The target is an MmcQ/YjbR family DNA-binding protein.

Target sequence: MKNRKEVIDYCMTFKDVYEDYPFHDENWTIMRCKDNKKIFACIFLRGDDIWVNIKASPEWIDFWRNAWSSVIPAYHMNKNHWNSLILNGVIPEQDIKRMIAESYDLVKPKGKQKSKRVTENR

Starting minibinder: QTAEDKFDEVLTDKVFDKLVKIVKRKAKEKGVKDPNGFQVYFNTNYGTVVAEFNDDDVLVQMEGVNPENIDKFLKEFLELVKKN

Here is the predicted structure of the unmutated complex.
């Protein structure tokens, strides 16, 4: 997985997502959940490589940085919550997909099954 | 060291914390109920920083910045963050 189209195509396999271009230069493709507008992936060209910013849990953020030299603290986002993936062939495709899926899972709307009661409480 | 690298270096935890507060406050002032996607523009004499709110974080971008002016641009940007 190396180019913007491949990453977008994978992101579009998740439920109720869309691509957005909120900046003037359109280099940044922002993948969002429809219901809450939250970002789960930012896809952009930097230098010769496609980069992907993804959200990582406190449990996993350092694990991924230690696992691959091309996983680093995020560019242009909070480095305590986000990683940048450099798609230069270092990170195996299965791990790229895994990190994107983990980001989507963290960001997606919490299901109505989070707290079930006879009457809906807030 | 590229202009992009210099920009990323000034985006410390303190700067991000201030940006989140500024963008959230400005969204509230405009009556925006869900601030996700709301943008604030920090206009300098050397270009603009766009900060977009996302889930108590921000994503930031430089627009219209000539790399030759990066140091002047960043100085004015940080002054704007401090004043707001």
């Amino acid at each position: 997985m190396k180019n913007r189209k491949e990453v977008i195509d994978y992101c579009m396999t998740f439920k109720d997502v869309y691509e957005d271009y909120p900046f003037h230069d359109e280099n940044w493709t922002i993948m969002r959940c429809k219901d809450n507008k939250k970002i789960f992936a930012c896809i952009f060209l930097r230098g010769d490589d496609i980069w992907v910013n993804i959200k990582a849990s406190p449990e996993w953020i350092d694990f991924w940085r230690n696992a691959w030299s091309s996983v680093i603290p995020a560019y242009h986002m909070n480095k305590n919550h986000w990683n940048s993936l450099i798609l230069n062939g270092v990170i195996p495709e299965q791990d790229i997909k895994r990190m994107i899926a983990e980001s989507y899972d963290l960001v997606k709307p919490k299901g109505k099954q989070k707290s079930k009661r006879v009457t809906e409480n807030r | 060291q590229t202009a992009e690298d210099k920009f990323d270096e000034v985006l410390t935890d303190k700067v991000f914390d201030k940006l989140v507060k500024i963008v959230k406050r400005k969204a509230k002032e405009k009556g925006v109920k869900d601030p996700n996607g709301f943008q604030v523009y920090f206009n300098t004499n050397y270009g603009t920083v766009v900060a977009e709110f996302n889930d108590d974080d921000v994503l930031v971008q430089m627009e219209g910045v000539n790399p030759e002016n990066i140091d002047k641009f960043l100085k004015e940007f940080l002054e704007l963050v401090k004043k707001n």

Every structure and outcome described here is a model's prediction, and none comes from an experiment.

## Design 1

Does D5E+N36D make the binder hold its target better? No, it is predicted to bind worse than the starting design, which remains the running best. The binder's longer Glu5 keeps the salt bridge to target Arg46. Binder position 36, in a loop, trades a hydrogen bond to the backbone of target Asn36 for a salt bridge to target Lys38. These reasonable contacts leave the decline unexplained.

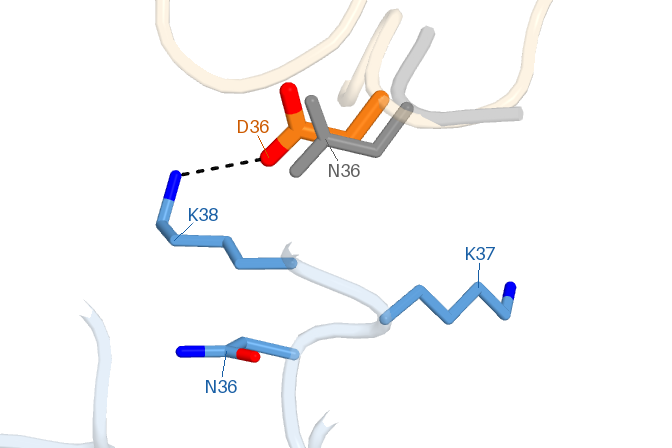
N36D beside target Asn36, Lys37 and Lys38, with the old side chain gray, the new one orange and target residues blue. These views use one predicted model apiece and draw its polar contacts as dashes; a bond that most other predictions lack is treated as absent in the text.

## Design 2

Does E4T+D55L weaken or strengthen binding? It greatly weakens predicted binding, leaving no reliable placement for the binder. Glu4, in its first helix, had rested against target Tyr75, while loop residue Asp55 paired with target Lys38 and Lys55. Leucine cannot balance those positive charges, a plausible cost, though either edit could be responsible.

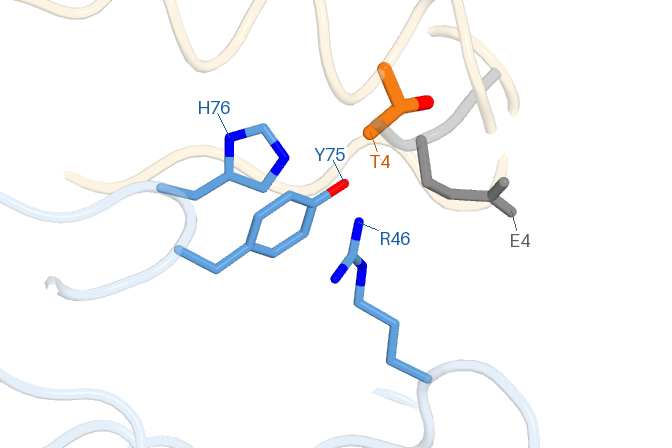
E4T with target Arg46, Tyr75 and His76.

## Design 3

Is E4F+L59S an upgrade? No, a predicted downgrade. The binder's Phe4 reaches beyond target Tyr75 to Trp28, Phe44, Arg46 and His76. On the binder's third strand, however, Leu59 had nestled among target Phe23, Trp28, His76 and Met77, and serine reaches only Met77. Vacating that largely nonpolar patch may cost more than the new ring supplies.

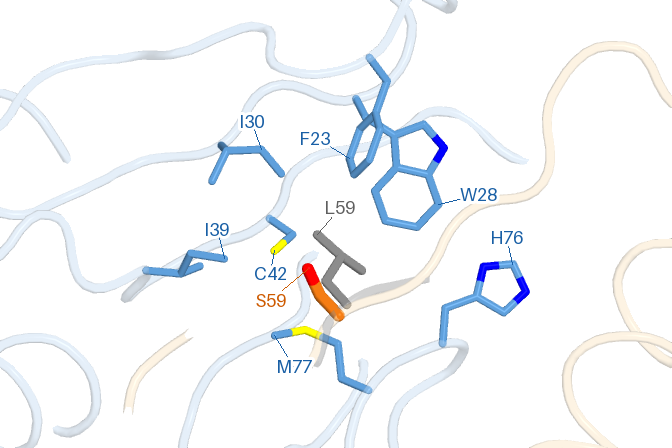
L59S among target Phe23, Trp28, His76 and Met77.

## Design 4

Does D5Q+E52Q improve binding? No, predicted binding stays about the same. The binder's Gln5 only grazes target Arg46, and Gln52, on the second strand, replaces the salt bridge to target Arg32 with a hydrogen bond. Neither negative charge seems essential here, at least while Arg32 keeps a polar partner.

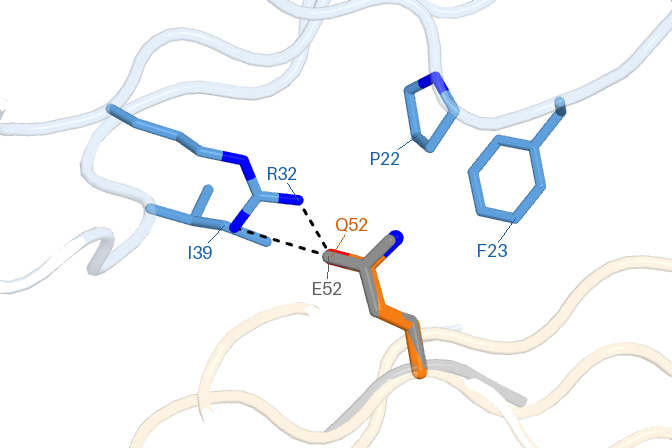
E52Q with target Pro22, Phe23, Arg32 and Ile39.

## Design 5

Does D13A+E52G loosen or tighten the binder's hold? The predicted hold is far looser, and no dependable complex emerges. Alanine cannot make the hydrogen bond from position 13, in the binder's second helix, to target Asn80. Glycine offers target Arg32 no side chain and may also destabilize the binder's strand. The two losses cannot be separated.

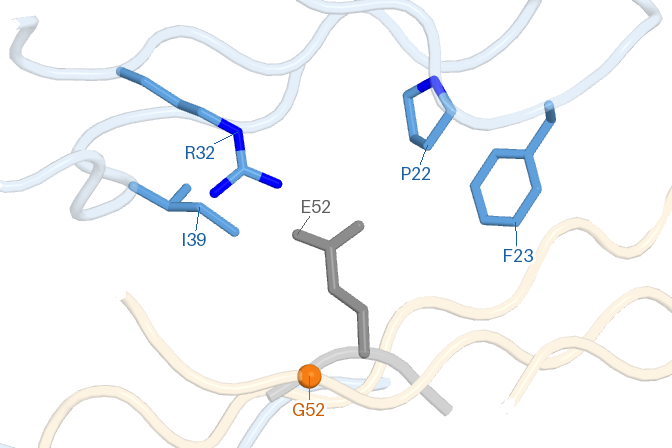
E52G near target Phe23 and Arg32.

## Design 6

Is F16Y+E63D an upgrade? No, the prediction is more of a sidegrade. Tyr16, in the binder's second helix, keeps the ring against target His76, Met77 and Asn78 and adds hydrogen bonds to the backbone there. Asp63, on the binder's third strand, touches target His24 but gives up the bond to its backbone. Gains and losses may cancel.

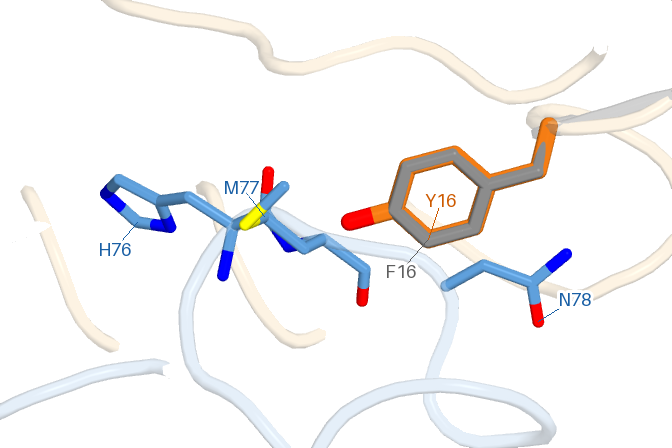
F16Y beside target His76, Met77 and Asn78.

## Design 7

Does E4I+D13L make the binder bind better? No, it is expected to bind worse. The binder's Ile4 still leans on target Tyr75, and its Leu13 touches target Asn80 without the former hydrogen bond. An amide such as asparagine probably prefers a polar partner, although the isoleucine may share the blame.

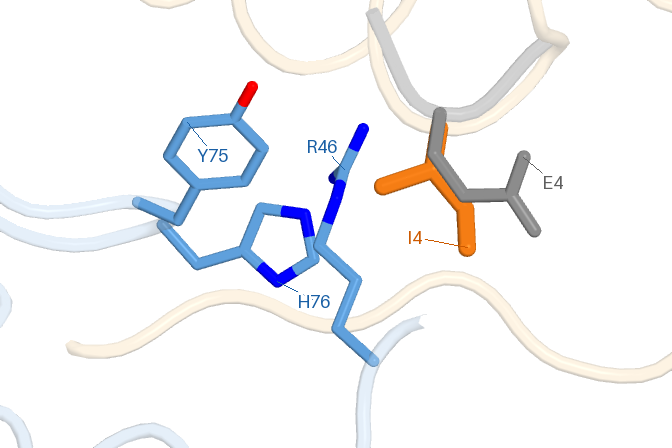
E4I with target Arg46, Tyr75 and His76.

## Design 8

Does E4F+D57M weaken or strengthen binding? It weakens it in the model. The binder's Phe4 touches target His76 and forms backbone hydrogen bonds with it and Tyr75. Asp57, on the binder's third strand, had hydrogen-bonded to target Asn78, His81 and Trp82, whereas methionine merely lies against Met77, Asn78 and Trp82. That cluster of donors probably suits a carboxylate better.

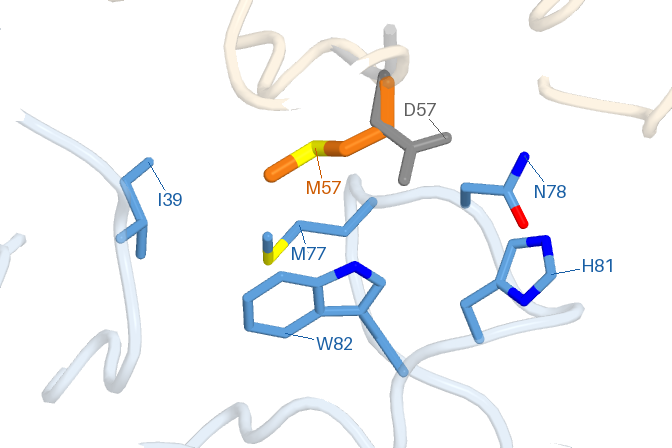
D57M among target Met77, Asn78, His81 and Trp82.

## Design 9

Is E52Q+V60Y an upgrade? No, it is a large predicted downgrade, with no trustworthy binding arrangement. Val60, on the binder's third strand, had paired backbone to backbone with target His76 and rested against it. Since E52Q is tolerated in design 4, suspicion falls on the tyrosine, whose bulk may prevent that close approach.

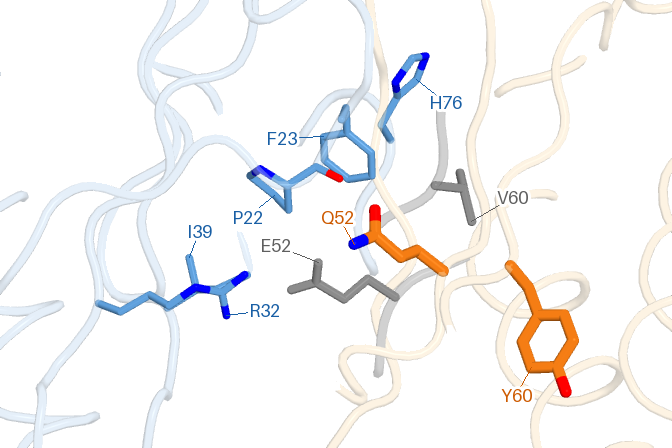
E52Q+V60Y laid onto the earlier design's pose, with target Phe23, Arg32 and His76.

## Design 10

Does D8N+N54V help the binder bind? No, predicted binding is far worse, and the binder's position becomes uncertain. Its first-helix Asp8 had touched target Tyr75, bonded to the His76 backbone and paired with Lys79. Its second-strand Asn54 had bonded to the backbone of target Ile39. The edits remove a charge and a hydrogen-bonding side chain, and either could matter.

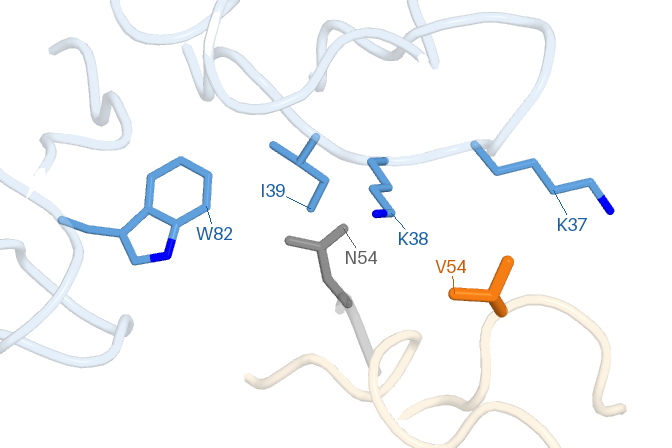
N54V laid onto the earlier design's pose, with target Lys37, Lys38, Ile39 and Trp82.

## Design 11

Does V60T+E63M weaken or strengthen the interaction? It is predicted to weaken it. The binder's Thr60 preserves the backbone pairing with target His76 but exchanges valine's nonpolar contact for a polar one. Its Met63 loses the bond to the backbone of target His24 and finds no lasting partner. Both changes may contribute.

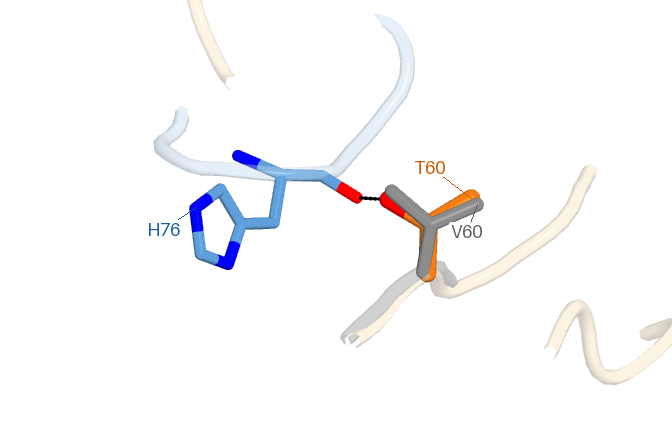
V60T beside target His76.

## Design 12

Is D13E+N54S an upgrade? Yes, a predicted upgrade, and both edits enter the running best. The binder's longer Glu13 still bonds to target Asn80, and its smaller Ser54 still touches target Ile39 and bonds to its backbone. Elsewhere, binder Glu4 and Asp5 gain hydrogen bonds to target Tyr75, while Asp57 and Gln61 lose theirs to target Asn78 and His76, respectively. Resizing the polar side chains may let the binder settle better, but neither edit can be credited alone.

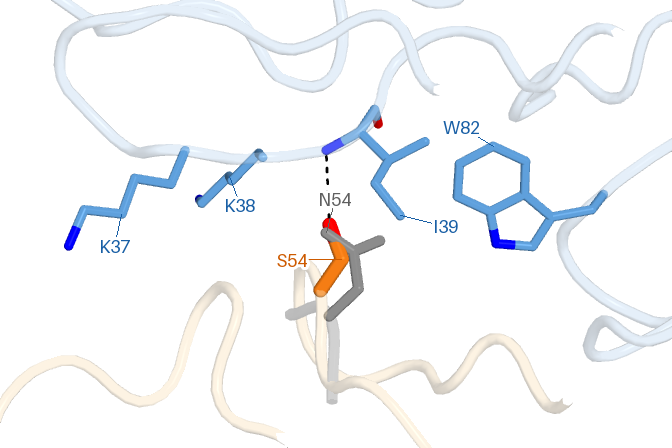
N54S with target Lys37, Lys38, Ile39 and Trp82.

## Design 13

Does D5Q+E52M make this new running best bind better? No, computed binding falls sharply, and no credible complex forms. The binder gives up its salt bridges to target Arg46 and Arg32. Design 4 tolerates D5Q alongside a polar Gln52, so methionine, a poor hydrogen-bond partner for arginine, is the likelier cause.

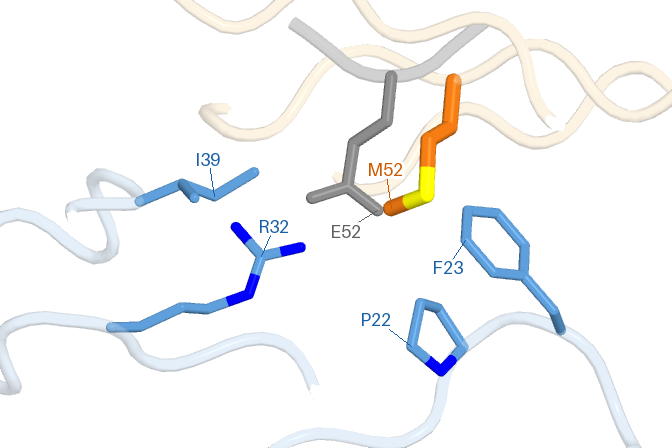
E52M with target Pro22, Phe23, Arg32 and Ile39.

## Design 14

Does E52D+Q61I weaken or strengthen binding? It strengthens predicted binding, and both edits join the running best. The binder's shorter Asp52 keeps the salt bridge to target Arg32 and now touches Phe23 instead of Pro22. On the binder's third strand, Ile61 meets target Phe23 and Trp28 as glutamine did. A hydrocarbon probably suits those aromatic rings better, though the gain belongs to the pair.

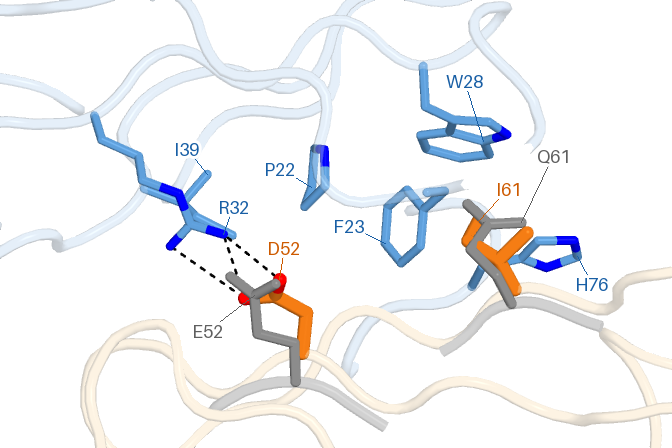
E52D+Q61I with target Pro22, Phe23, Trp28 and Arg32.

## Design 15

Is E13D+I61L an upgrade? No, it is modelled as a sidegrade and is not carried forward. The binder's Asp13 only brushes target Lys79 and Asn80, losing glutamate's hydrogen bond, while its Leu61 stays against target Phe23 and Trp28. The aromatic patch seems to accept either branched hydrocarbon, and the Asn80 bond appears dispensable in this setting.

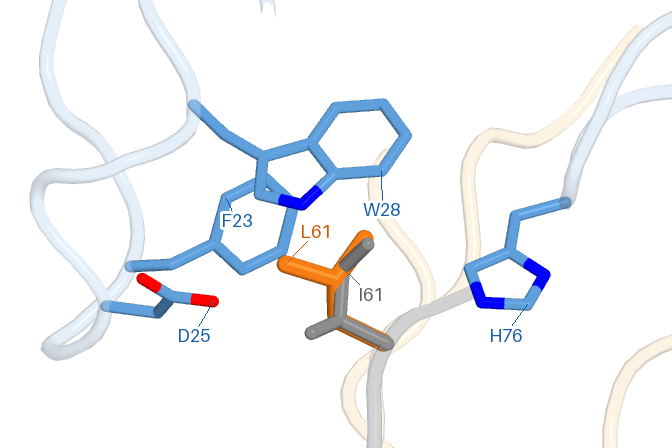
I61L with target Phe23, Asp25, Trp28 and His76.

## Design 16

Does E13K+S54G improve binding? No, it is predicted to be far worse, and the binder cannot be placed with any certainty. Lysine reverses the charge facing target Asn80 and may be repelled by neighboring Lys79. Glycine removes the binder side chain that bonded to the backbone of target Ile39, and could make the strand too flexible.

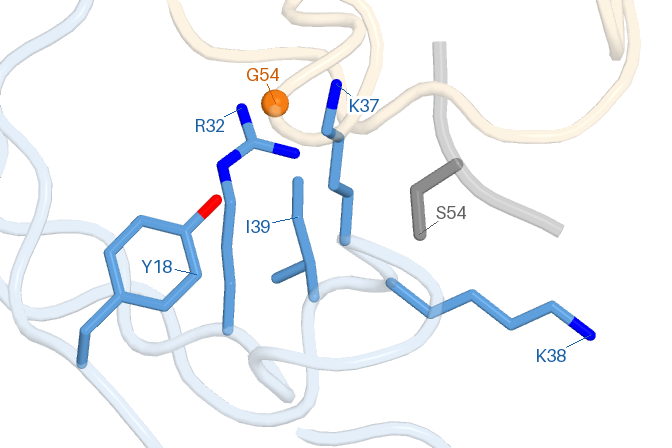
S54G laid onto the earlier design's pose, with target Arg32, Lys37, Lys38 and Ile39.

## Design 17

Does F7T+D55E weaken or strengthen binding? Neither: predicted binding is steady, and the running best stands. Thr7, in the binder's first helix, still touches target His76, so a ring seems unnecessary there. Binder Glu55 retains the salt bridges to target Lys38 and Lys55, whose flexible side chains can presumably accommodate a longer acid.

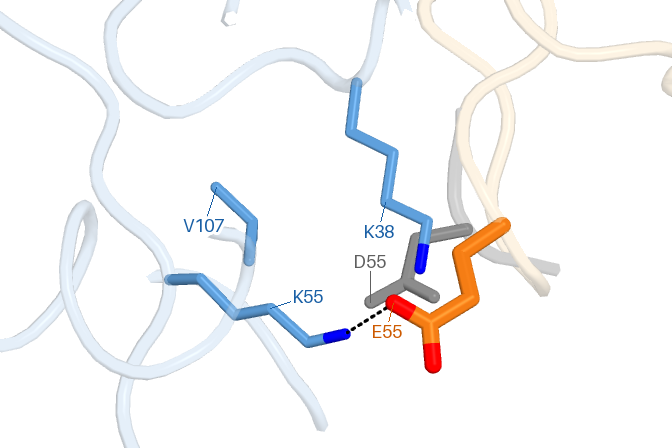
D55E with target Lys38, Lys55 and Val107.

## Design 18

Is E4I+I61W an upgrade? No, a predicted downgrade. The binder's Ile4 stays against target Tyr75 but loses the hydrogen bonds to it and His76. Its Trp61 keeps contact with target Phe23 and Trp28, reaches His76 and bonds to Asp25. Meanwhile, binder Asp52 leaves target Phe23 and sits near the like-charged target Asp20. The large ring may disturb the surrounding fit, though E4I also appears in the poorer design 7.

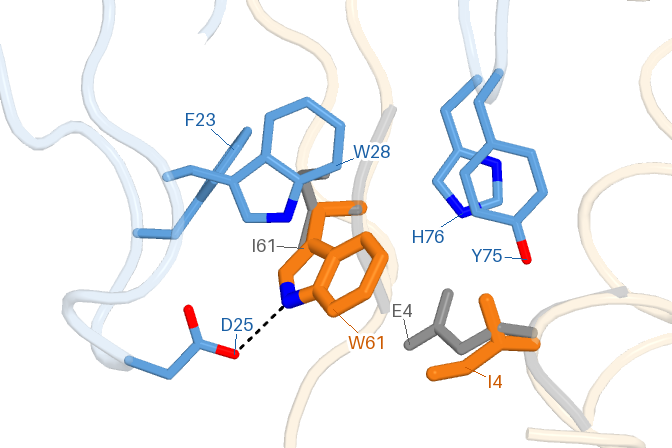
E4I+I61W with target Phe23, Asp25, Trp28, Tyr75 and His76.

## Design 19

Does T2M+D52I make the binder bind better? No, predicted binding is far worse, and the binder shifts on the target. Near its N-terminus, Met2 loses threonine's faint contact with target Tyr75. Its Ile52 abandons target Arg32 and Phe23 and only skims Ile39, while the first helix loses hydrogen bonds to target Tyr75 and His76. Depriving Arg32 of a polar partner is the likelier cause.

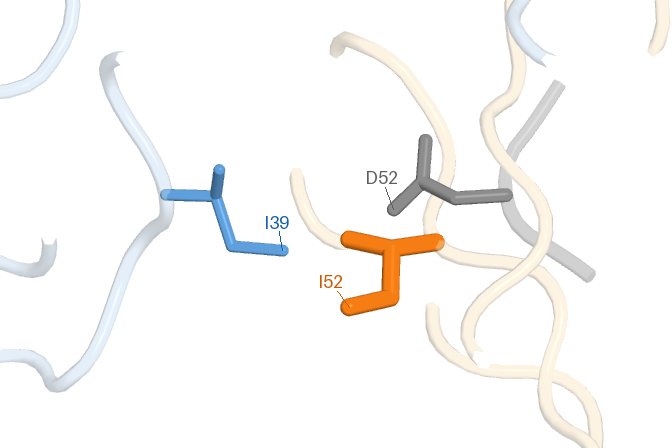
D52I near target Ile39, with the old binder laid onto the new pose.

## What the predictions favor

The best design overall is design 14, which carries D13E+E52D+N54S+Q61I. It is predicted to bind far better than the start, with a confidently modelled interface.

Final sequence: QTAEDKFDEVLTEKVFDKLVKIVKRKAKEKGVKDPNGFQVYFNTNYGTVVADFSDDDVLVIMEGVNPENIDKFLKEFLELVKKN

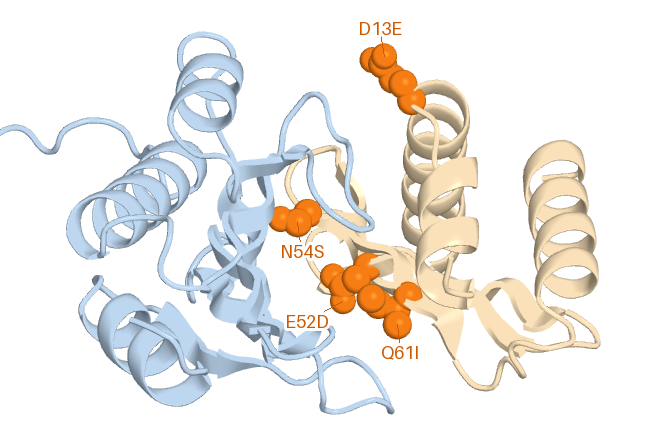
The final complex, with the target pale blue, the binder pale orange and the side chains of D13E+E52D+N54S+Q61I as orange spheres.

The predictions favor medium-sized hydrophobic side chains against target Phe23 and Trp28: leucine at binder position 59 and isoleucine or leucine at 61. Between them, a compact Val60 pairs with the backbone of target His76, a residue also surrounded by binder Phe7, Leu11 and Phe16.

Around this center, they favor polar partners. Binder position 52 needs one for target Arg32, with aspartate in the best design. Acids suit binder position 55, facing target Lys38 and Lys55, position 8, facing Lys79, and position 57, facing His81 and Trp82. Binder Ser54 bonds to the target backbone, and glutamates at binder positions 4, 13 and 63 supply further hydrogen bonds.

Because the edits come in pairs, each preference is an inference. Still, the predictions argue against glycine or nonpolar residues at binder positions 52 and 54, hydrophobic replacements for the other acids just named, lysine at 13, serine at 59, and large rings at 60 or 61.